The binder in this case, a nanobody, covered a patch of a GIY-YIG nuclease family protein from Bacillaceae made up of the edge of the N-terminal strand, the neighbouring strands and loops, and the end of a helix. All structures and judgments of binding here came from computation, with interface scores standing in for experiments.

Target sequence: MYVEIDGLHCSVIDIDTIDTKKHFGFIYVTINKLNGKLYLGKKAFRLKNGKVNAWRSYLGSGKEIKRQIQQYGKENFTRYILALGRTSDELTQLEIEYIRKFGAHESGKWLNVRVGSALIRGKP

Starting nanobody: EVQLVESGGGQVETGGSLRLSCQASGSPYSGLARAWFRQRPGKEREFVATIFNSDSVKTYGSSVKGRFTISRDNAKSTVYLQMNSLKPEDTAVYYCYAFQLRGGSWGQGTQVTVSS

The predicted pose of the binder on its target:
């Protein structure tokens, strides 16, 4: 499966091929299927206590994506995993690269408030 | 309720091209996401491509890699599937689908037959 955003092609990682023991986390895009709004984010596979979190169903935790999930229902969203990071620092750098690549804070089609969760300091 | 009418199917030789159209009517949902699915003989319905509410976001199944292009014309409430480099394996009924809040709507389908 491939995702194209503004003419840029990304392969989608098959969720069933992911080894959560070898990777720290992932970069994803969540799409509202009803209005086309986009959200780019990152997610670690593990909680601070070392247990695996609910990453398979995770759609994002920014204020605006949460509002849209509440308004439209989670069944109207789809998420695509675009990249894996081996460390927290690598994942943060990947998020910045993908946000820059897509212009994920540009215009009203993106629900991101600022550049990446590591760079988001303000409110939605 | 959204009504979807597919057109542009037919018979074509291997290596040929077809363009499918999916026109929506009966709703203000002209900007809704739409997808193409297909059902090959003896197979379950499979995903082909999705276009979201603009031309800027699209997804494609692996089987149509680099051969199919989905596009839209919102003024005409129409989504297109340009199918190039067609193969016998692409022989199927192609269905348009429109995403809606309480479940989507299917078209009746259009037959595509690719001869060797």

Residues are numbered sequentially along each chain, without an antibody numbering scheme. At the start, binder S56, K58 and Y60 paired backbone to backbone with target D6, E4 and Y2. Binder F52, in CDR2, lay against target I31 and K33. In CDR3, F99 met target K33, and L101 rested on target L34 and Y72.

Trial 1 changed the binder's K to I at position 58, and the modelled interaction got much weaker. The lysine had lain along target E4, forming a salt bridge beside the backbone hydrogen bond. Isoleucine offered no charge, but the variant could not be placed reliably, so the structural cause remained uncertain.

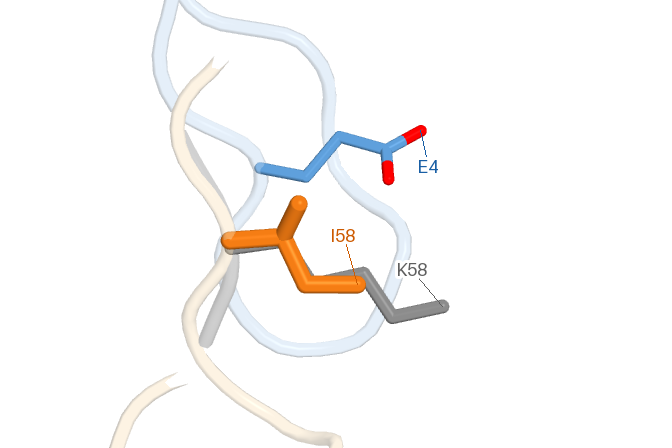
K to I at position 58 beside target E4, with the old side chain gray, the new one orange and the target blue. Each close-up shows one of several predicted models, with close polar atoms joined by dashes; some don't hold up in repeat predictions, and the text doesn't count them.

Trial 2 changed G to R at position 31, giving a better predicted binder that became the best design so far. Neither residue at this CDR1 position kept a steady hold on the target, so the contacts did not explain the gain.

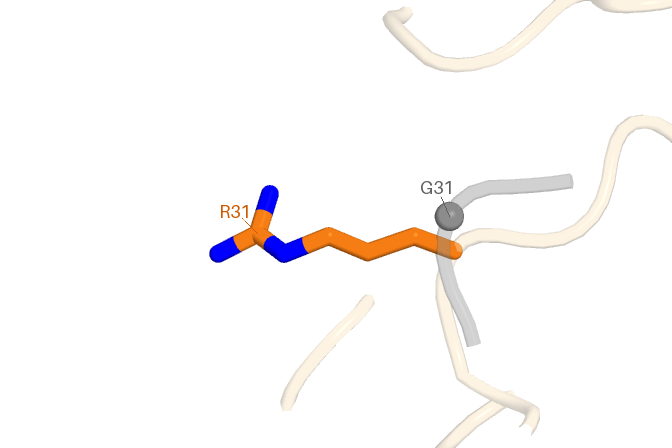
G to R at position 31, with no target residue near enough to draw.

In trial 3, S to D at position 56 was predicted to weaken binding. The aspartate kept the backbone bond to target D6 and gained a salt bridge with target K109, but brought its negative charge close to D6. Binder K58 also lost its salt bridge with target E4. These costs may have outweighed the new attraction.

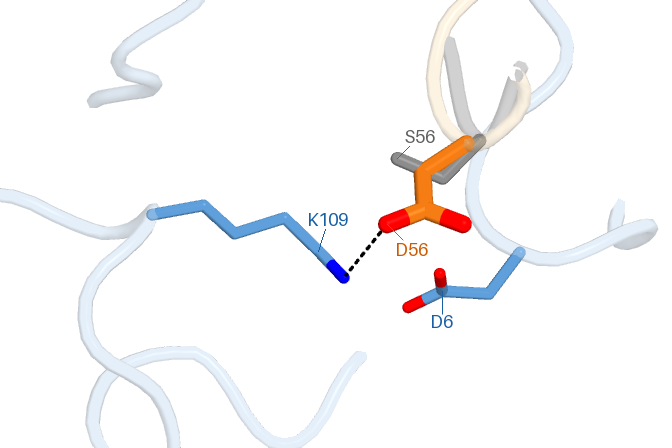
S to D at position 56, with target D6 and K109.

Trial 4 combined S to T at position 56 with K to R at position 58 and was inferior by the score. Threonine added hydrogen bonds to target D6, while arginine reproduced the lysine's contacts with target E4. The contacts gave no reason for the decline, and neither change could be blamed alone.

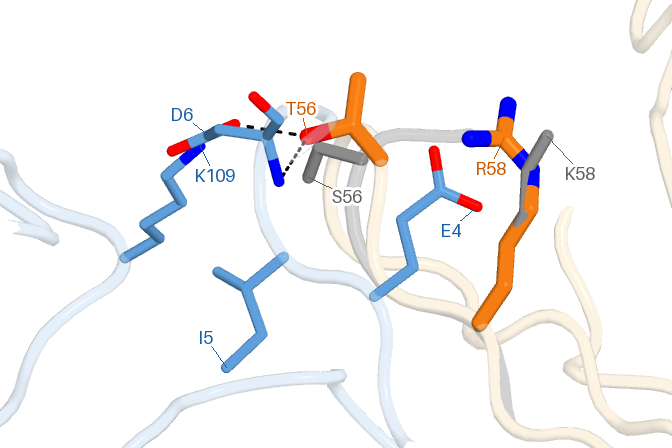
S to T at position 56 and K to R at position 58, with target E4, I5, D6 and K109.

In trial 5, L to R at position 101 was predicted to be advantageous and was carried forward. Arginine stayed against target L34 and gave up the contact with Y72, but hydrogen-bonded to the backbone of target Q71 and, through its own backbone, to target N76. A long hydrocarbon stem with a polar tip plausibly suited a site where a leucine lay near an available backbone acceptor.

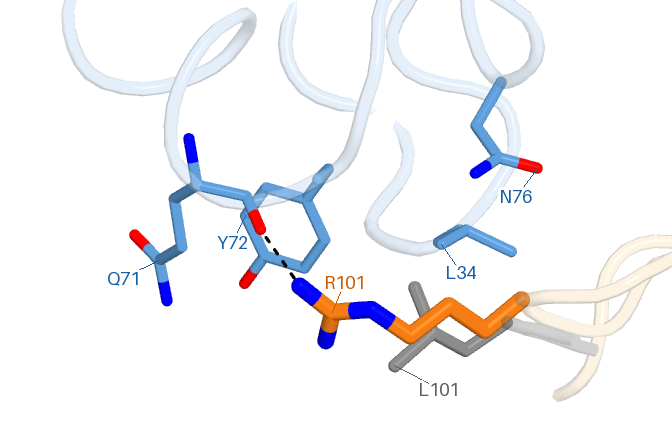
L to R at position 101, with target L34, Q71, Y72 and N76.

Trial 6 paired F to L at position 52 with K to R at position 58, producing a far poorer predicted binder. The phenyl ring had by now spanned target I31, K33 and T78, whereas leucine reached only I31. The salt bridge from position 58 to target E4 disappeared, and binder N53 traded hydrogen bonds to the backbone of target L34 and G36 for bonding to N35. Either change could have contributed.

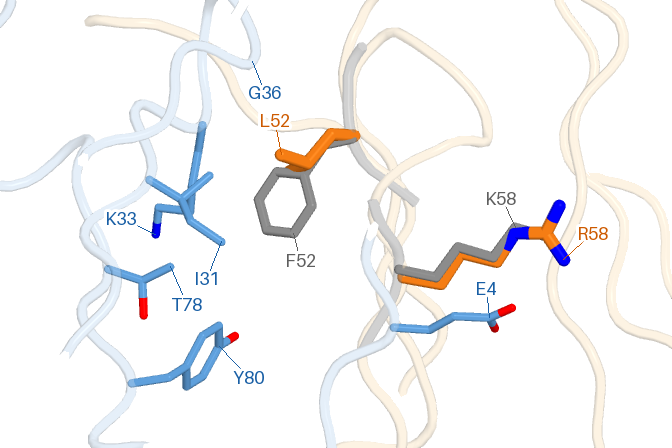
F to L at position 52 and K to R at position 58, with target E4, I31, K33 and T78.

Trial 7 changed F to T at position 52, which was predicted to be highly damaging. Threonine touched target G36 in place of I31, K33 and T78, and binder N53 again shifted its hydrogen bonding. A small polar side chain apparently could not replace the ring's broad nonpolar face.

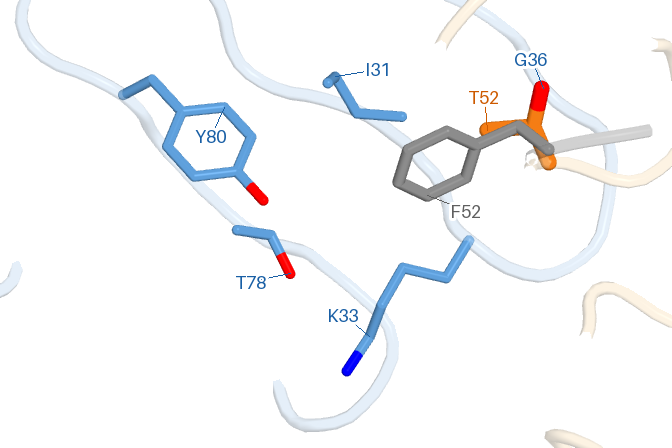
F to T at position 52, with target I31, K33, G36 and T78.

With R to V at position 101 in trial 8, the modelled interaction got far weaker. Valine retained the contact with target L34 and the backbone bond to target N76, but could not hydrogen-bond to Q71. This suggested that arginine's reach and polar tip mattered.

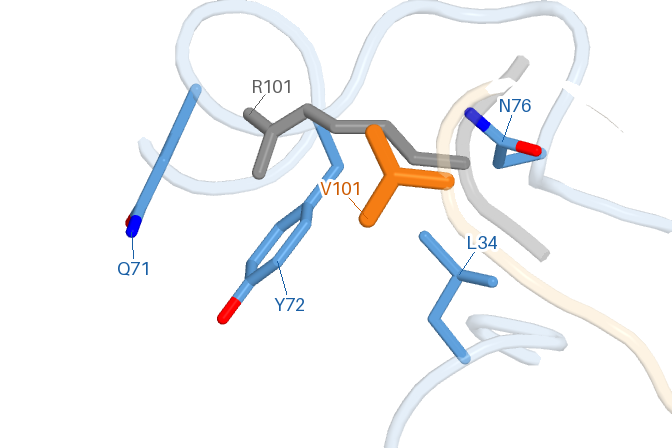
R to V at position 101, with target L34, Q71, Y72 and N76.

Trial 9, R to I at position 101, gave a poorer predicted binder. The bond to target Q71 was again missing. Isoleucine did reach target Y72 as well as L34, which may explain why it cost less than valine.

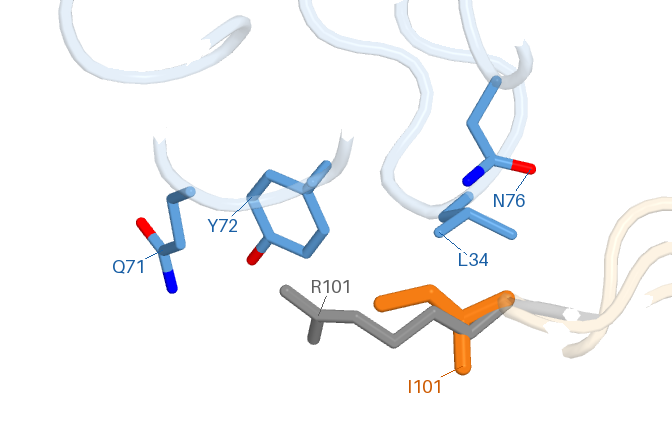
R to I at position 101, with target L34, Q71, Y72 and N76.

In trial 10, R to G at position 101 was predicted to weaken binding greatly. Without a side chain, the position lost its packing and hydrogen bonds and merely grazed target N76. Binder R102 settled against target E75, evidently without making up the loss.

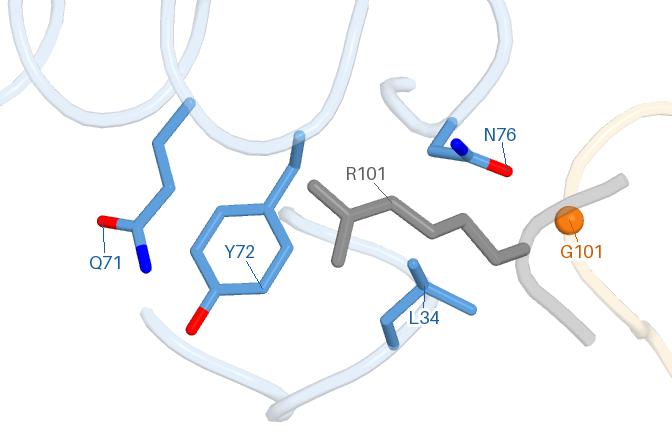
R to G at position 101, with target L34, Q71, Y72 and N76.

Trial 11 changed F to V at position 52 and was inferior by the score. Like threonine, valine met target G36 and abandoned the ring's partners, while binder N53 lost its bonds to the backbone of target L34 and G36. The penalty was smaller than with threonine, perhaps because valine was nonpolar.

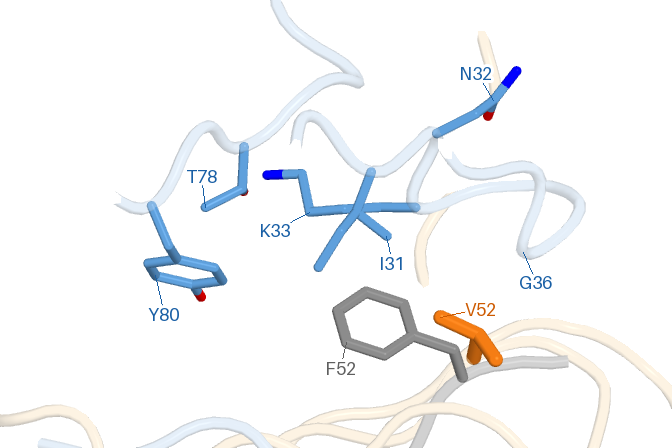
F to V at position 52, with target I31, K33, G36 and T78.

Trial 12 joined F to L at position 52 with F to S at position 99, a pair predicted to be severely damaging. Both rings had lain against target K33, and removing them together may have left its hydrocarbon stem uncovered. No dependable model of the complex emerged to support that reading.

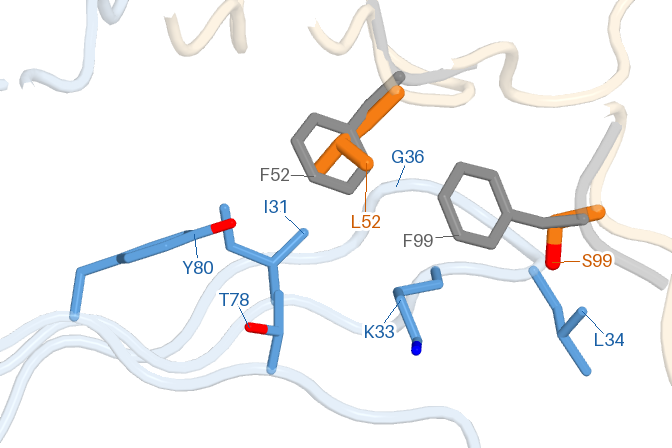
F to L at position 52 and F to S at position 99, laid onto the earlier design's pose, with target I31, K33, L34 and T78.

Trial 13 repeated S to D at position 56, now in the design carrying R101, and the change was predicted to be tolerated, leaving the score about level. Aspartate again sat between attraction to target K109 and repulsion from target D6. This time it also lay against D6, and binder K58 kept its salt bridge, either of which might account for the difference from trial 3. The change was not retained.

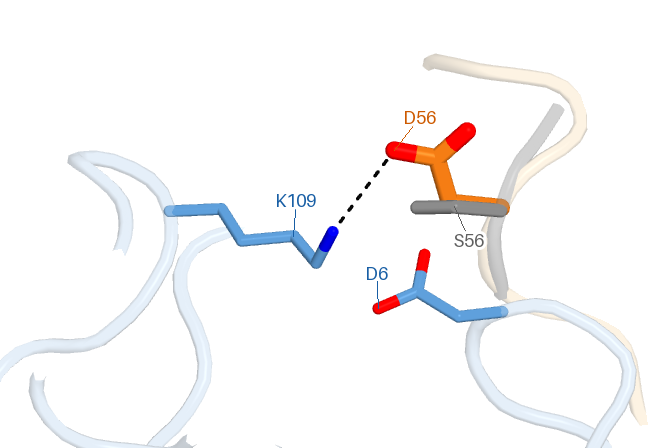
S to D at position 56, with target D6 and K109.

Trial 14 changed L to G at position 32 and S to Y at position 56. The modelled interaction got stronger, and both changes entered the best design so far. Tyrosine preserved the backbone pairing, spread across target I5, D6, L38, K109 and W110, and hydrogen-bonded to W110. The glycine only brushed target K33 and L34, but its binder neighbour A33 gained packing and a backbone hydrogen bond with K33. Binder N53 shifted its bonding to target N35, and binder K58 lost its salt bridge. Broader aromatic contact and a more pliable CDR1 could both have helped, but their shares were not separated.

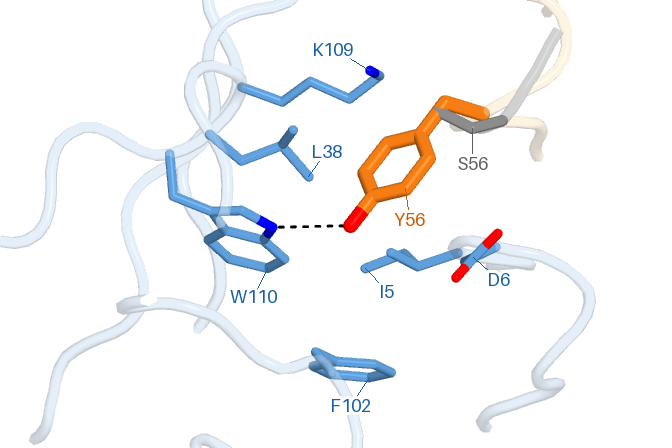
S to Y at position 56, with target I5, D6, L38, K109 and W110.

In trial 15, Y to Q at position 56 together with K to S at position 58 was predicted to weaken binding. Both backbone bonds survived, but glutamine lay against target D6 alone, and serine lost the packing against target E4. Strand pairing seemed to work better with substantial side chains over it.

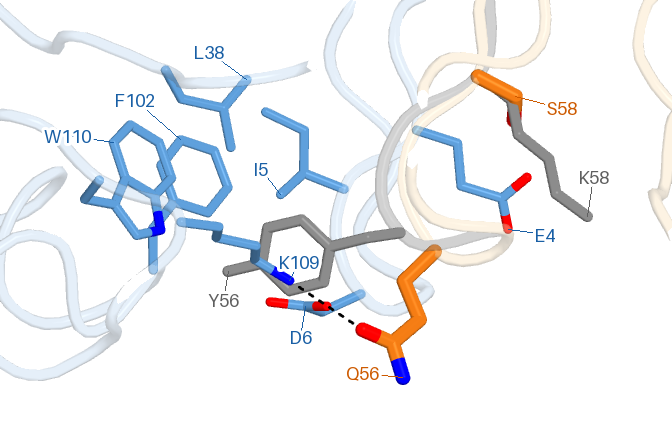
Y to Q at position 56 and K to S at position 58, with target E4, D6, L38, K109 and W110.

Trial 16 combined F to L at position 99 with R to E at position 101 and yielded a poorer predicted binder. Leucine still met target K33 and added L34. Glutamate kept only target L34, losing the bonds to Q71 and N76 and the contact that arginine had by then made with Y72. Its inability to donate a side-chain hydrogen bond was a plausible cause, although the leucine could also have contributed.

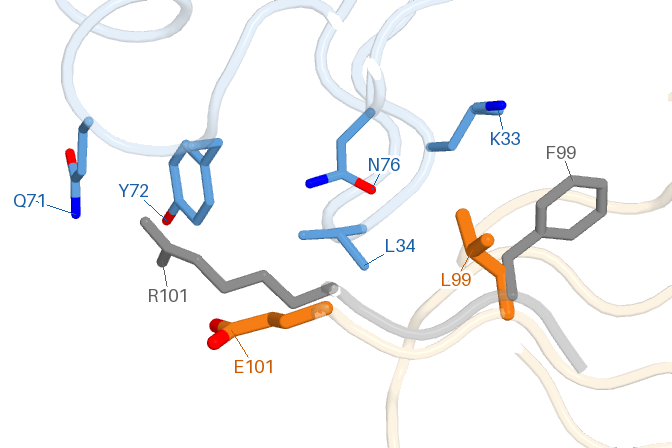
F to L at position 99 and R to E at position 101, with target K33, L34, Q71, Y72 and N76.

Trial 17, R to T at position 101, was inferior by the score. Threonine likewise touched only target L34, and was probably too short to bridge to Q71 and Y72 on the target helix.

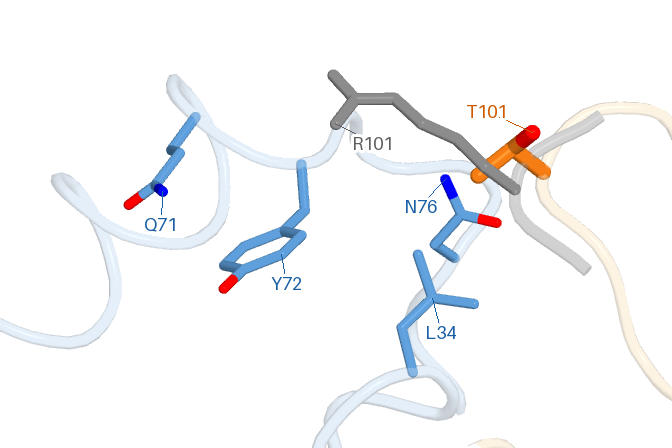
R to T at position 101, with target L34, Q71, Y72 and N76.

The best design overall came from trial 14. It carried G to R at position 31, L to G at position 32, S to Y at position 56 and L to R at position 101. It was a far better predicted binder than the start, with a confidently modelled interface.

Final nanobody: EVQLVESGGGQVETGGSLRLSCQASGSPYSRGARAWFRQRPGKEREFVATIFNSDYVKTYGSSVKGRFTISRDNAKSTVYLQMNSLKPEDTAVYYCYAFQRRGGSWGQGTQVTVSS

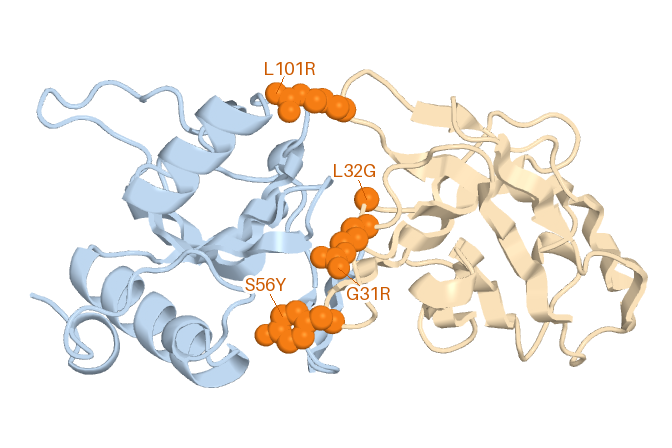
The whole final complex, with the target pale blue, the binder pale orange and the side chains that differ from the start as orange spheres.

For this target, the predictions favored a binder that paired its backbone at positions 56, 58 and 60 with the N-terminal strand and surrounded that pairing with large side chains. They preferred phenylalanine at 52 over target I31, K33 and T78, and arginine at 101 stretching from target L34 to the backbone of Q71. Tyrosine at 56, reaching target W110, was favored in company with glycine at 32, and arginine at 31 helped for no visible reason. Lysine at 58 was best kept, although its salt bridge was dispensable, as was apparent in the final design. Phenylalanine at 99 also stayed, but was only ever replaced alongside another change. The predictions argued against smaller residues at 52, shorter ones at 101 and isoleucine at 58, and showed no benefit from placing a negative charge at 56 beside target D6.